Interviewer: How does a binder grip a site where greasy and aromatic side chains lie among charged ones, which are costly to take out of water? Our target is a pyridoxamine 5'-phosphate oxidase N-terminal domain-containing protein from Paenibacillus, and the binder is a nanobody.

The target sequence is: MLKTEQLEERIVKVLEDNDVCSFGTVSGNQPRVRYMALLHEGMTVYLATNSKTDKVDELKENNNVFVLVGYDGRKSDEILQIAAKAEVCEDRSLREKLWNAKFEAWFKGPHDPEYVILKVTPTRVEFYEGSTEPQVWEK

The starting nanobody is: QVQLVETGGGLVQPGGSLRLSCTASGFLFRSSFATWYRQAPGKQRELVAVIVTYSGKTNYTDSVRGRFTISRDNTKNMVYLQMNSLKPEDTAVYYCNVGLRGSWGQGTQVTVSS

In silico complex, binder last:
């Protein structure tokens, strides 16, 4: 069992090593999942999305979300299962800070009104390494 | 630690076609996205096409839409750019890149002239 600070370092490394995640939301008691570009600062996850998608309205109704990181079918994958709360981030400076030039494929720039950042705050993270029982981070 | 090798460039006449290939190695290929960029002499590097490697979802810059097709083969860790109806303004060094922080390769030269 890793101490909390060491476990957080391991979790952050997995977030740093992965560019895509699976993002789960709930609307009307129905889960929905899609792939999202994965950004982060420390343990906080950020997801870039289009403001006109159903995801924004879904989060206003139910902000409980789930993020799966690291799965690609290999035997020794480091995998994160993240229970979290999500909100639409209104902070313009954060959109500029998190902007990546590759987002030009979908957005005109960091000030494009369709470019939206979701702030995803973990409440519980299960860290899996191969087939072992997970190490758990909470709060 | 993705390593990238671009091949398939060459000299072609206007209206011709080329297929570029990019070999990527590293764990994250299937859970990432891949891009092609190009850089003409004296100009800034510009995005050409992107593919999400897991889902196959794509997008393109307006100047190549309908003429170029990005694709991938997750079993070979390969990314491709099929370039049709080539124009002199497509002349550039083409680079592939995987993920948000991937390294740049040497690129492959595409020259379109009569």
């Amino acid at each position: 069992m890793l101490k909390t600070e060491q476990l957080e370092e391991r979790i952050v490394k997995v977030l740093e090593d992965n560019d895509v995640c699976s993002f789960g939301t709930v609307s009307g008691n129905q889960p929905r999942v899609r792939y999202m570009a994965l950004l982060h600062e420390g343990m906080t996850v950020y997801l870039a999305t289009n403001s006109k998608t159903d995801k924004v309205d879904e989060l206003k109704e139910n902000n409980n979300v789930f993020v799966l990181v690291g799965y690609d079918g290999r035997k020794s994958d480091e995998i994160l299962q993240i229970a979290a709360k999500a909100e639409v981030c209104e902070d313009r400076s954060l959109r500029e800070k998190l902007w990546n030039a590759k987002f030009e494929a979908w957005f005109k720039g960091p000030h494009d009104p369709e470019y939206v950042i979701l702030k995803v705050t973990p409440t519980r993270v299960e860290f899996y390494e191969g087939s072992t029982e997970p190490q758990v981070w909470e709060k | 630690q993705v390593q990238l090798v671009e091949t398939g460039g060459g000299l072609v006449q206007p209206g011709g076609s080329l297929r570029l290939s990019c070999t990527a190695s590293g764990f994250l290929f299937r859970s990432s996205f891949a891009t092609w960029y190009r850089q003409a002499p004296g100009k800034q590097r510009e995005l050409v096409a992107v593919i999400v490697t897991y889902s196959g979802k794509t997008n393109y810059t307006d100047s190549v839409r309908g003429r170029f097709t990005i694709s991938r083969d997750n079993t070979k860790n390969m990314v491709y750019l099929q370039m049709n109806s080539l124009k002199p303004e497509d002349t550039a060094v083409y680079y592939c890149n995987v993920g948000l922080r991937g390294s740049w390769g040497q690129g492959t030269q595409v020259t379109v002239s009569s």

Designer: It has to cover nonpolar surface while giving polar groups partners. Here the nanobody's CDR1 and CDR3 loops meet target D19 and K102, while CDR2 lies against target Y35, A105 and W106. Numbering runs sequentially along each chain, without an antibody scheme. Every structure, and every gain, loss or lack of change, is a computed estimate rather than a measurement.

Interviewer: Each trial is compared with the parent, the best design so far. What do L28P and S31D do in CDR1?

Designer: Binder L28 grazes target D17 and N18, and S31 grazes target D19, V20 and Y71. Together the substitutions are predicted to weaken binding, and no reliable pose emerges. Proline may constrain the loop, or aspartate may be repelled by the nearby acids.

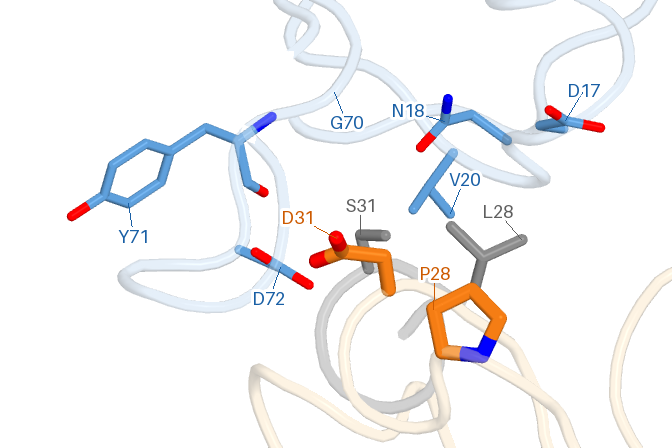
S31D and L28P are shown near target D17, N18, V20 and Y71, with old side chains gray, new ones orange and target residues blue. Dashes in these pictures mark polar contacts in a single prediction; only those that persist from model to model count as bonds in the text.

Interviewer: What about S32F, in the same loop?

Designer: The serine hydrogen-bonds to target D19. With phenylalanine, predicted affinity rises, and this becomes the parent. F32 bonds to D19 through its backbone and rests on target V20, M36 and A37, probably covering a nonpolar patch that serine cannot. Elsewhere, binder R30 gains a salt bridge to target D72, while binder F33 and V52 reach target F103 and W106, respectively.

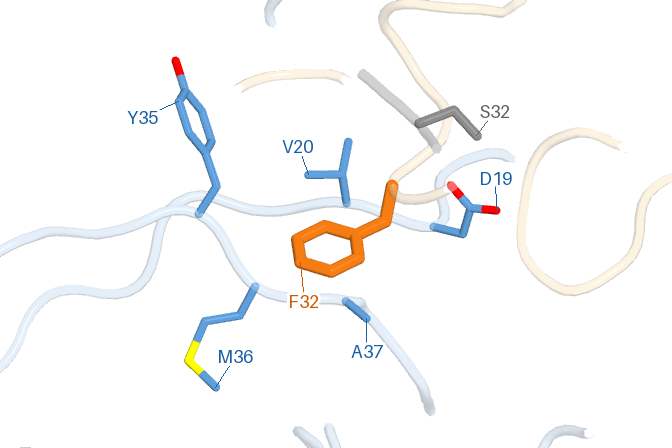
S32F is shown with target D19, V20, M36 and A37.

Interviewer: How do V52W in CDR2 and G99D in CDR3 fare?

Designer: The valine touches target W106, and the glycine's backbone hydrogen-bonds to target K102. The pair is predicted to be severely damaging. Without a dependable pose the cause is uncertain, but both substitutions add bulk where room may be scarce.

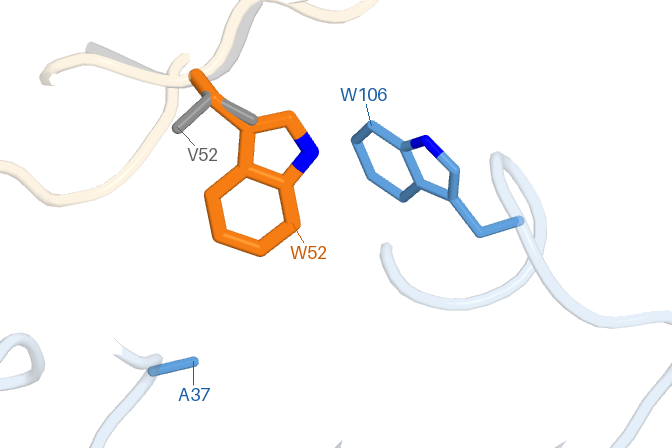
V52W is overlaid on the parent's pose beside target A37 and W106.

Interviewer: And F32Q with V98L?

Designer: Binder F32 covers target V20, M36 and A37, whereas V98, in CDR3, has no lasting contact. This variant is less likely to bind, by the model, and its placement is uncertain. A polar amide may suit that patch poorly, though the leucine could also contribute.

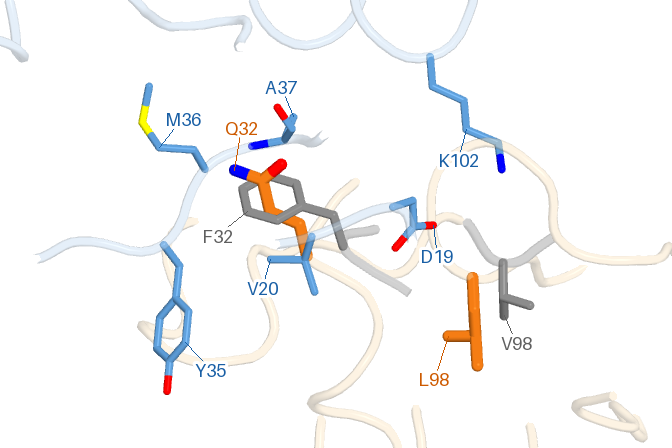
F32Q and V98L are shown with target V20, M36, A37 and K102.

Interviewer: What happens with L100I in CDR3?

Designer: The leucine lies against target D19, L39, N100 and F103, and its backbone bonds to D19 and N100. Isoleucine is predicted to be tolerated, with no clear gain, so the parent stays. It keeps those bonds and trades F103 for target A37, while binder R101 gains a bond to target L38's backbone. One branched hydrocarbon seems to serve as well as the other.

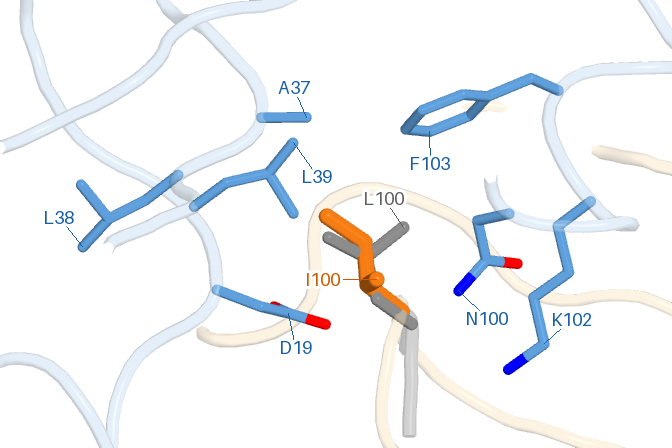
L100I is shown among target D19, A37, L39, N100 and F103.

Interviewer: And N97S, also in CDR3?

Designer: The asparagine leans on target K102 and hydrogen-bonds to it. Predicted affinity is about level, and the parent is retained. Serine keeps the bond, although both it and binder T35 lose their packing against the lysine. A small polar partner may be enough here.

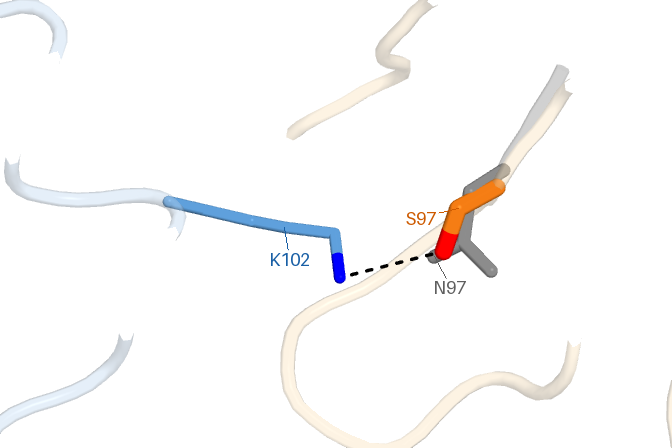
N97S is shown beside target K102.

Interviewer: What comes of F33Q with V50M?

Designer: Binder F33, in CDR1, contacts target K102, F103 and W106, and V50, in CDR2, contacts target A105 and W106. The combination is predicted to impair binding and yields no trustworthy pose. Glutamine may give up nonpolar contact, or the longer methionine may fit badly.

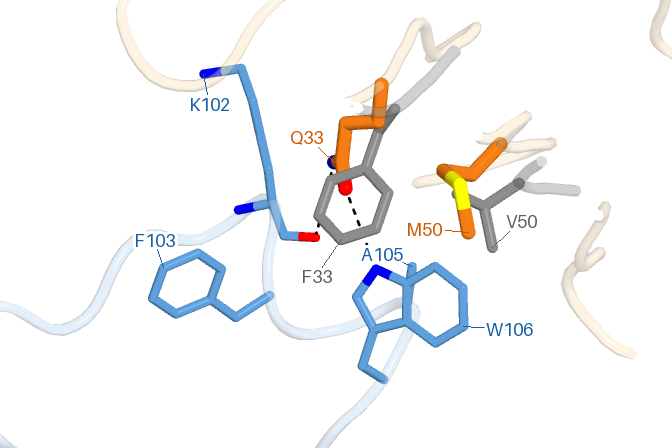
F33Q and V50M are shown with target K102, F103, A105 and W106.

Interviewer: Suppose R30F is paired with V52W?

Designer: The CDR1 arginine forms a salt bridge with target D72 and a hydrogen bond with target S76, while the valine meets target W106. Predicted affinity falls sharply, and the new contacts are unresolved. Both variants containing V52W fare very badly, which casts suspicion on its bulk, but neither isolates it, and phenylalanine cannot replace arginine's polar bonds.

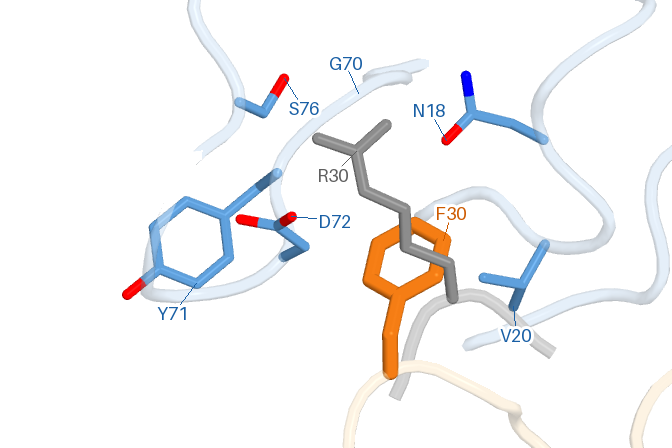
R30F is shown near target Y71, D72 and S76.

Interviewer: What about R30K with L100S?

Designer: The arginine engages target D72 and S76, and the leucine target D19, L39, N100 and F103. These substitutions are predicted to be tolerated, leaving the parent in place. Lysine preserves the salt bridge. Serine retains only the backbone bond to D19, and binder N97 stops packing against target K102. The contacts don't explain why those losses cost so little.

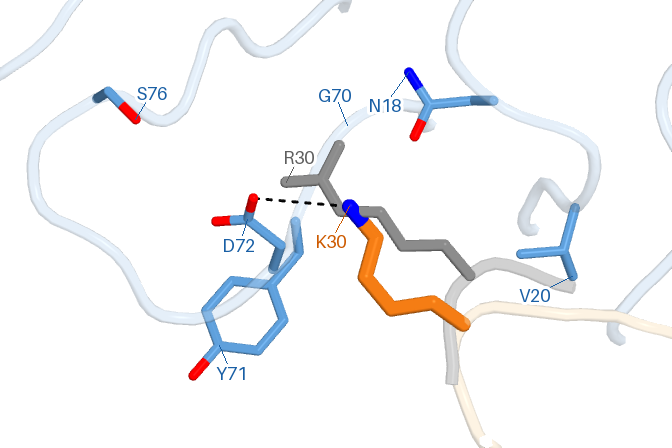
R30K is shown near target Y71, D72 and S76.

Interviewer: How does F29Y do in CDR1?

Designer: The phenylalanine rests against target D72 and R74. Predicted binding is essentially unchanged, so the parent stands. Tyrosine touches only D72, and its hydroxyl appears to find no partner on the target.

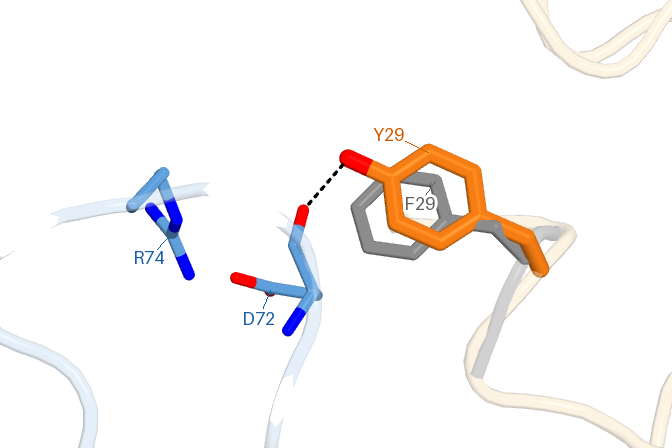
F29Y is shown beside target D72 and R74.

Interviewer: What do V50W and G99N do together?

Designer: The valine sits against target A105 and W106, and the glycine's backbone bonds to target K102. The pair is predicted to weaken binding greatly, with no credible pose. Position 99 may need glycine's small size or flexibility, but both of its replacements come with a new tryptophan that could itself crowd the interface.

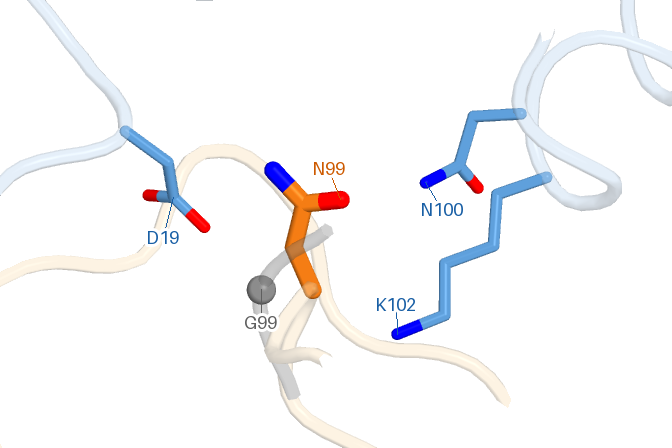
G99N is overlaid on the parent's pose near target D19, N100 and K102.

Interviewer: And F29W?

Designer: In the parent, binder F29 lies against target D72 and R74. Predicted affinity holds steady, and the substitution is not carried forward. Like tyrosine, tryptophan keeps just D72. The position seems indifferent to which of these aromatic rings it holds.

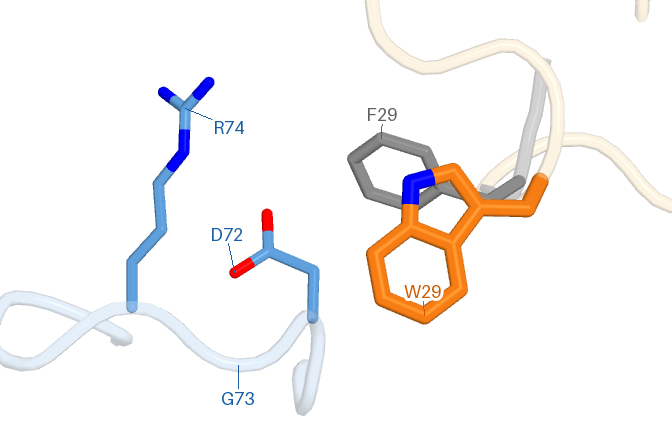
F29W is shown beside target D72, G73 and R74.

Interviewer: What about T35D in CDR1 with V98I?

Designer: The threonine touches target K102, and the valine has no stable contact. The pair is predicted to be tolerated and is not kept. Aspartate adds a salt bridge to K102 and isoleucine brushes it, but binder N97 loses its packing there. That loss, or the cost of stripping water from the charges, may offset the bridge.

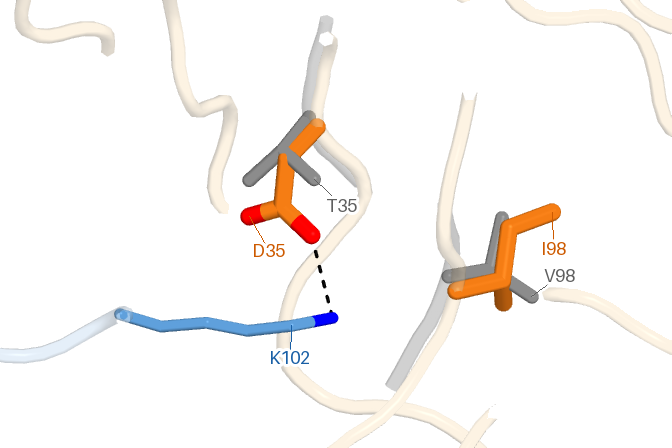
T35D and V98I are shown with target K102.

Interviewer: And R30K with F33R?

Designer: Binder R30 bonds to target D72 and S76, and F33 lies on target K102, F103 and W106. This variant is far less likely to bind, by the model, and cannot be placed reliably. Since R30K is tolerated in another pairing, suspicion falls on F33R, which would put positive charge beside K102.

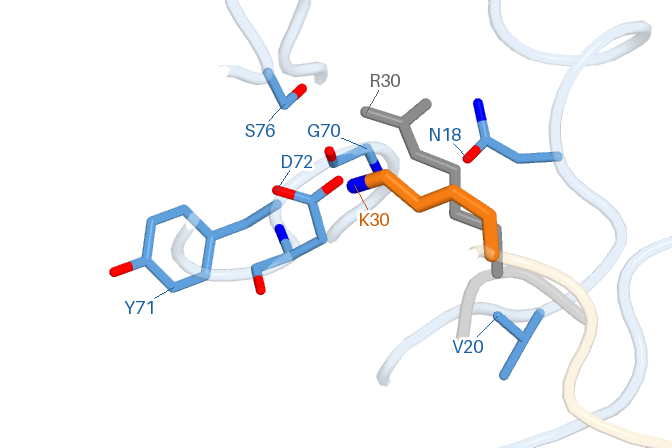
R30K is overlaid on the parent's pose near target D72 and S76.

Interviewer: How about F33L with S55T?

Designer: The phenylalanine meets target K102, F103 and W106, while the serine, in CDR2, has no persistent contact. Predicted affinity rises markedly, making this the parent. Leucine keeps target K102 and W106, threonine skims target Y35, and binder R30 loses its salt bridge. A smaller, still nonpolar residue may fit position 33 better, but neither substitution is isolated, and the contacts hardly account for so large a gain.

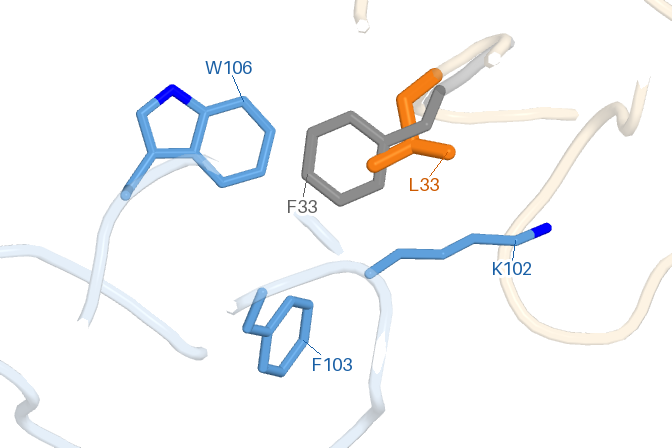
F33L is shown with target K102, F103 and W106.

Interviewer: What does F32N do?

Designer: The ring covers target V20, M36 and A37, with the backbone bonded to target D19. Asparagine is predicted to be highly damaging and gives no reliable pose. Together with the serine and glutamine results, this suggests that the patch favors a large nonpolar side chain.

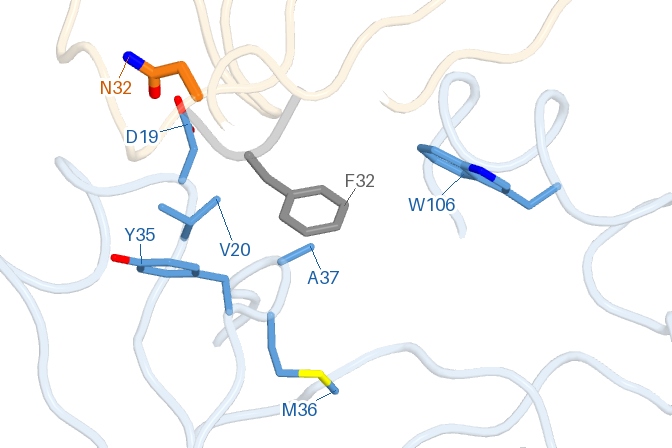
F32N is shown with target D19, V20, M36 and A37.

Interviewer: And F27G with V52E?

Designer: Binder F27, in CDR1, makes no sustained contact, and V52 touches target W106. The pair is predicted to improve binding and becomes the parent. Glycine still has no regular partner, and glutamate still meets W106, perhaps through its methylene groups. The contacts leave the gain unexplained, and either substitution could be responsible.

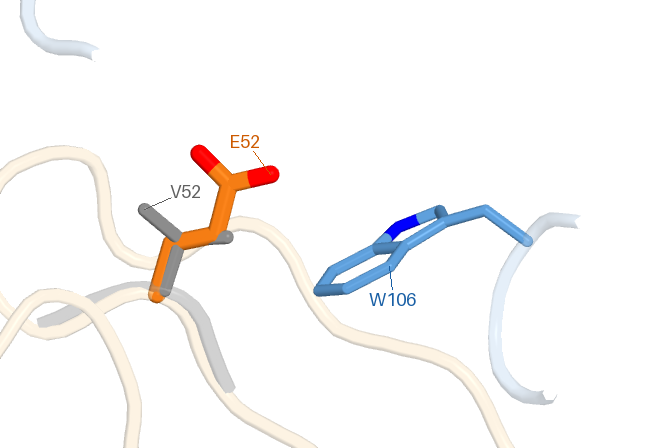
V52E is shown beside target W106.

Interviewer: Which design is best overall?

Designer: The one carrying F27G, S32F, F33L, V52E and S55T. It is predicted to bind far better than the start, with moderate confidence in the modelled interface.

Its sequence is: QVQLVETGGGLVQPGGSLRLSCTASGGLFRSFLATWYRQAPGKQRELVAVIETYTGKTNYTDSVRGRFTISRDNTKNMVYLQMNSLKPEDTAVYYCNVGLRGSWGQGTQVTVSS

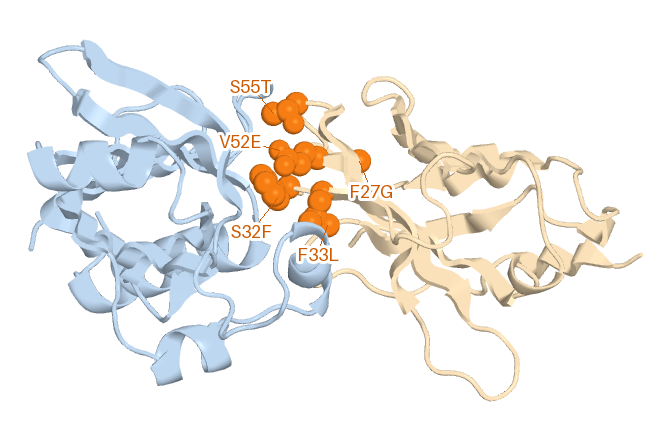
The final complex shows the target in pale blue and the binder in pale orange, with side chains that differ from the start as orange spheres.

Interviewer: What does this target want from a binder?

Designer: Most clearly, the predictions favor phenylalanine at binder position 32, over target V20, M36 and A37. Around target K102, A105 and W106, they favor designs with moderately sized nonpolar residues, binder L33 and V50. A small polar residue at binder 97 and the backbone of G99 bond to K102, while the backbone at binder 100 holds target D19, with latitude in its side chain. Binder 29 accepts different aromatics, and 52 accepts valine or glutamate.

The predictions argue against polar residues at binder 32. More tentatively, because the evidence comes from paired substitutions, they disfavor polar or positive residues at 33, bulk at 50, tryptophan at 52 and replacing the glycine at 99.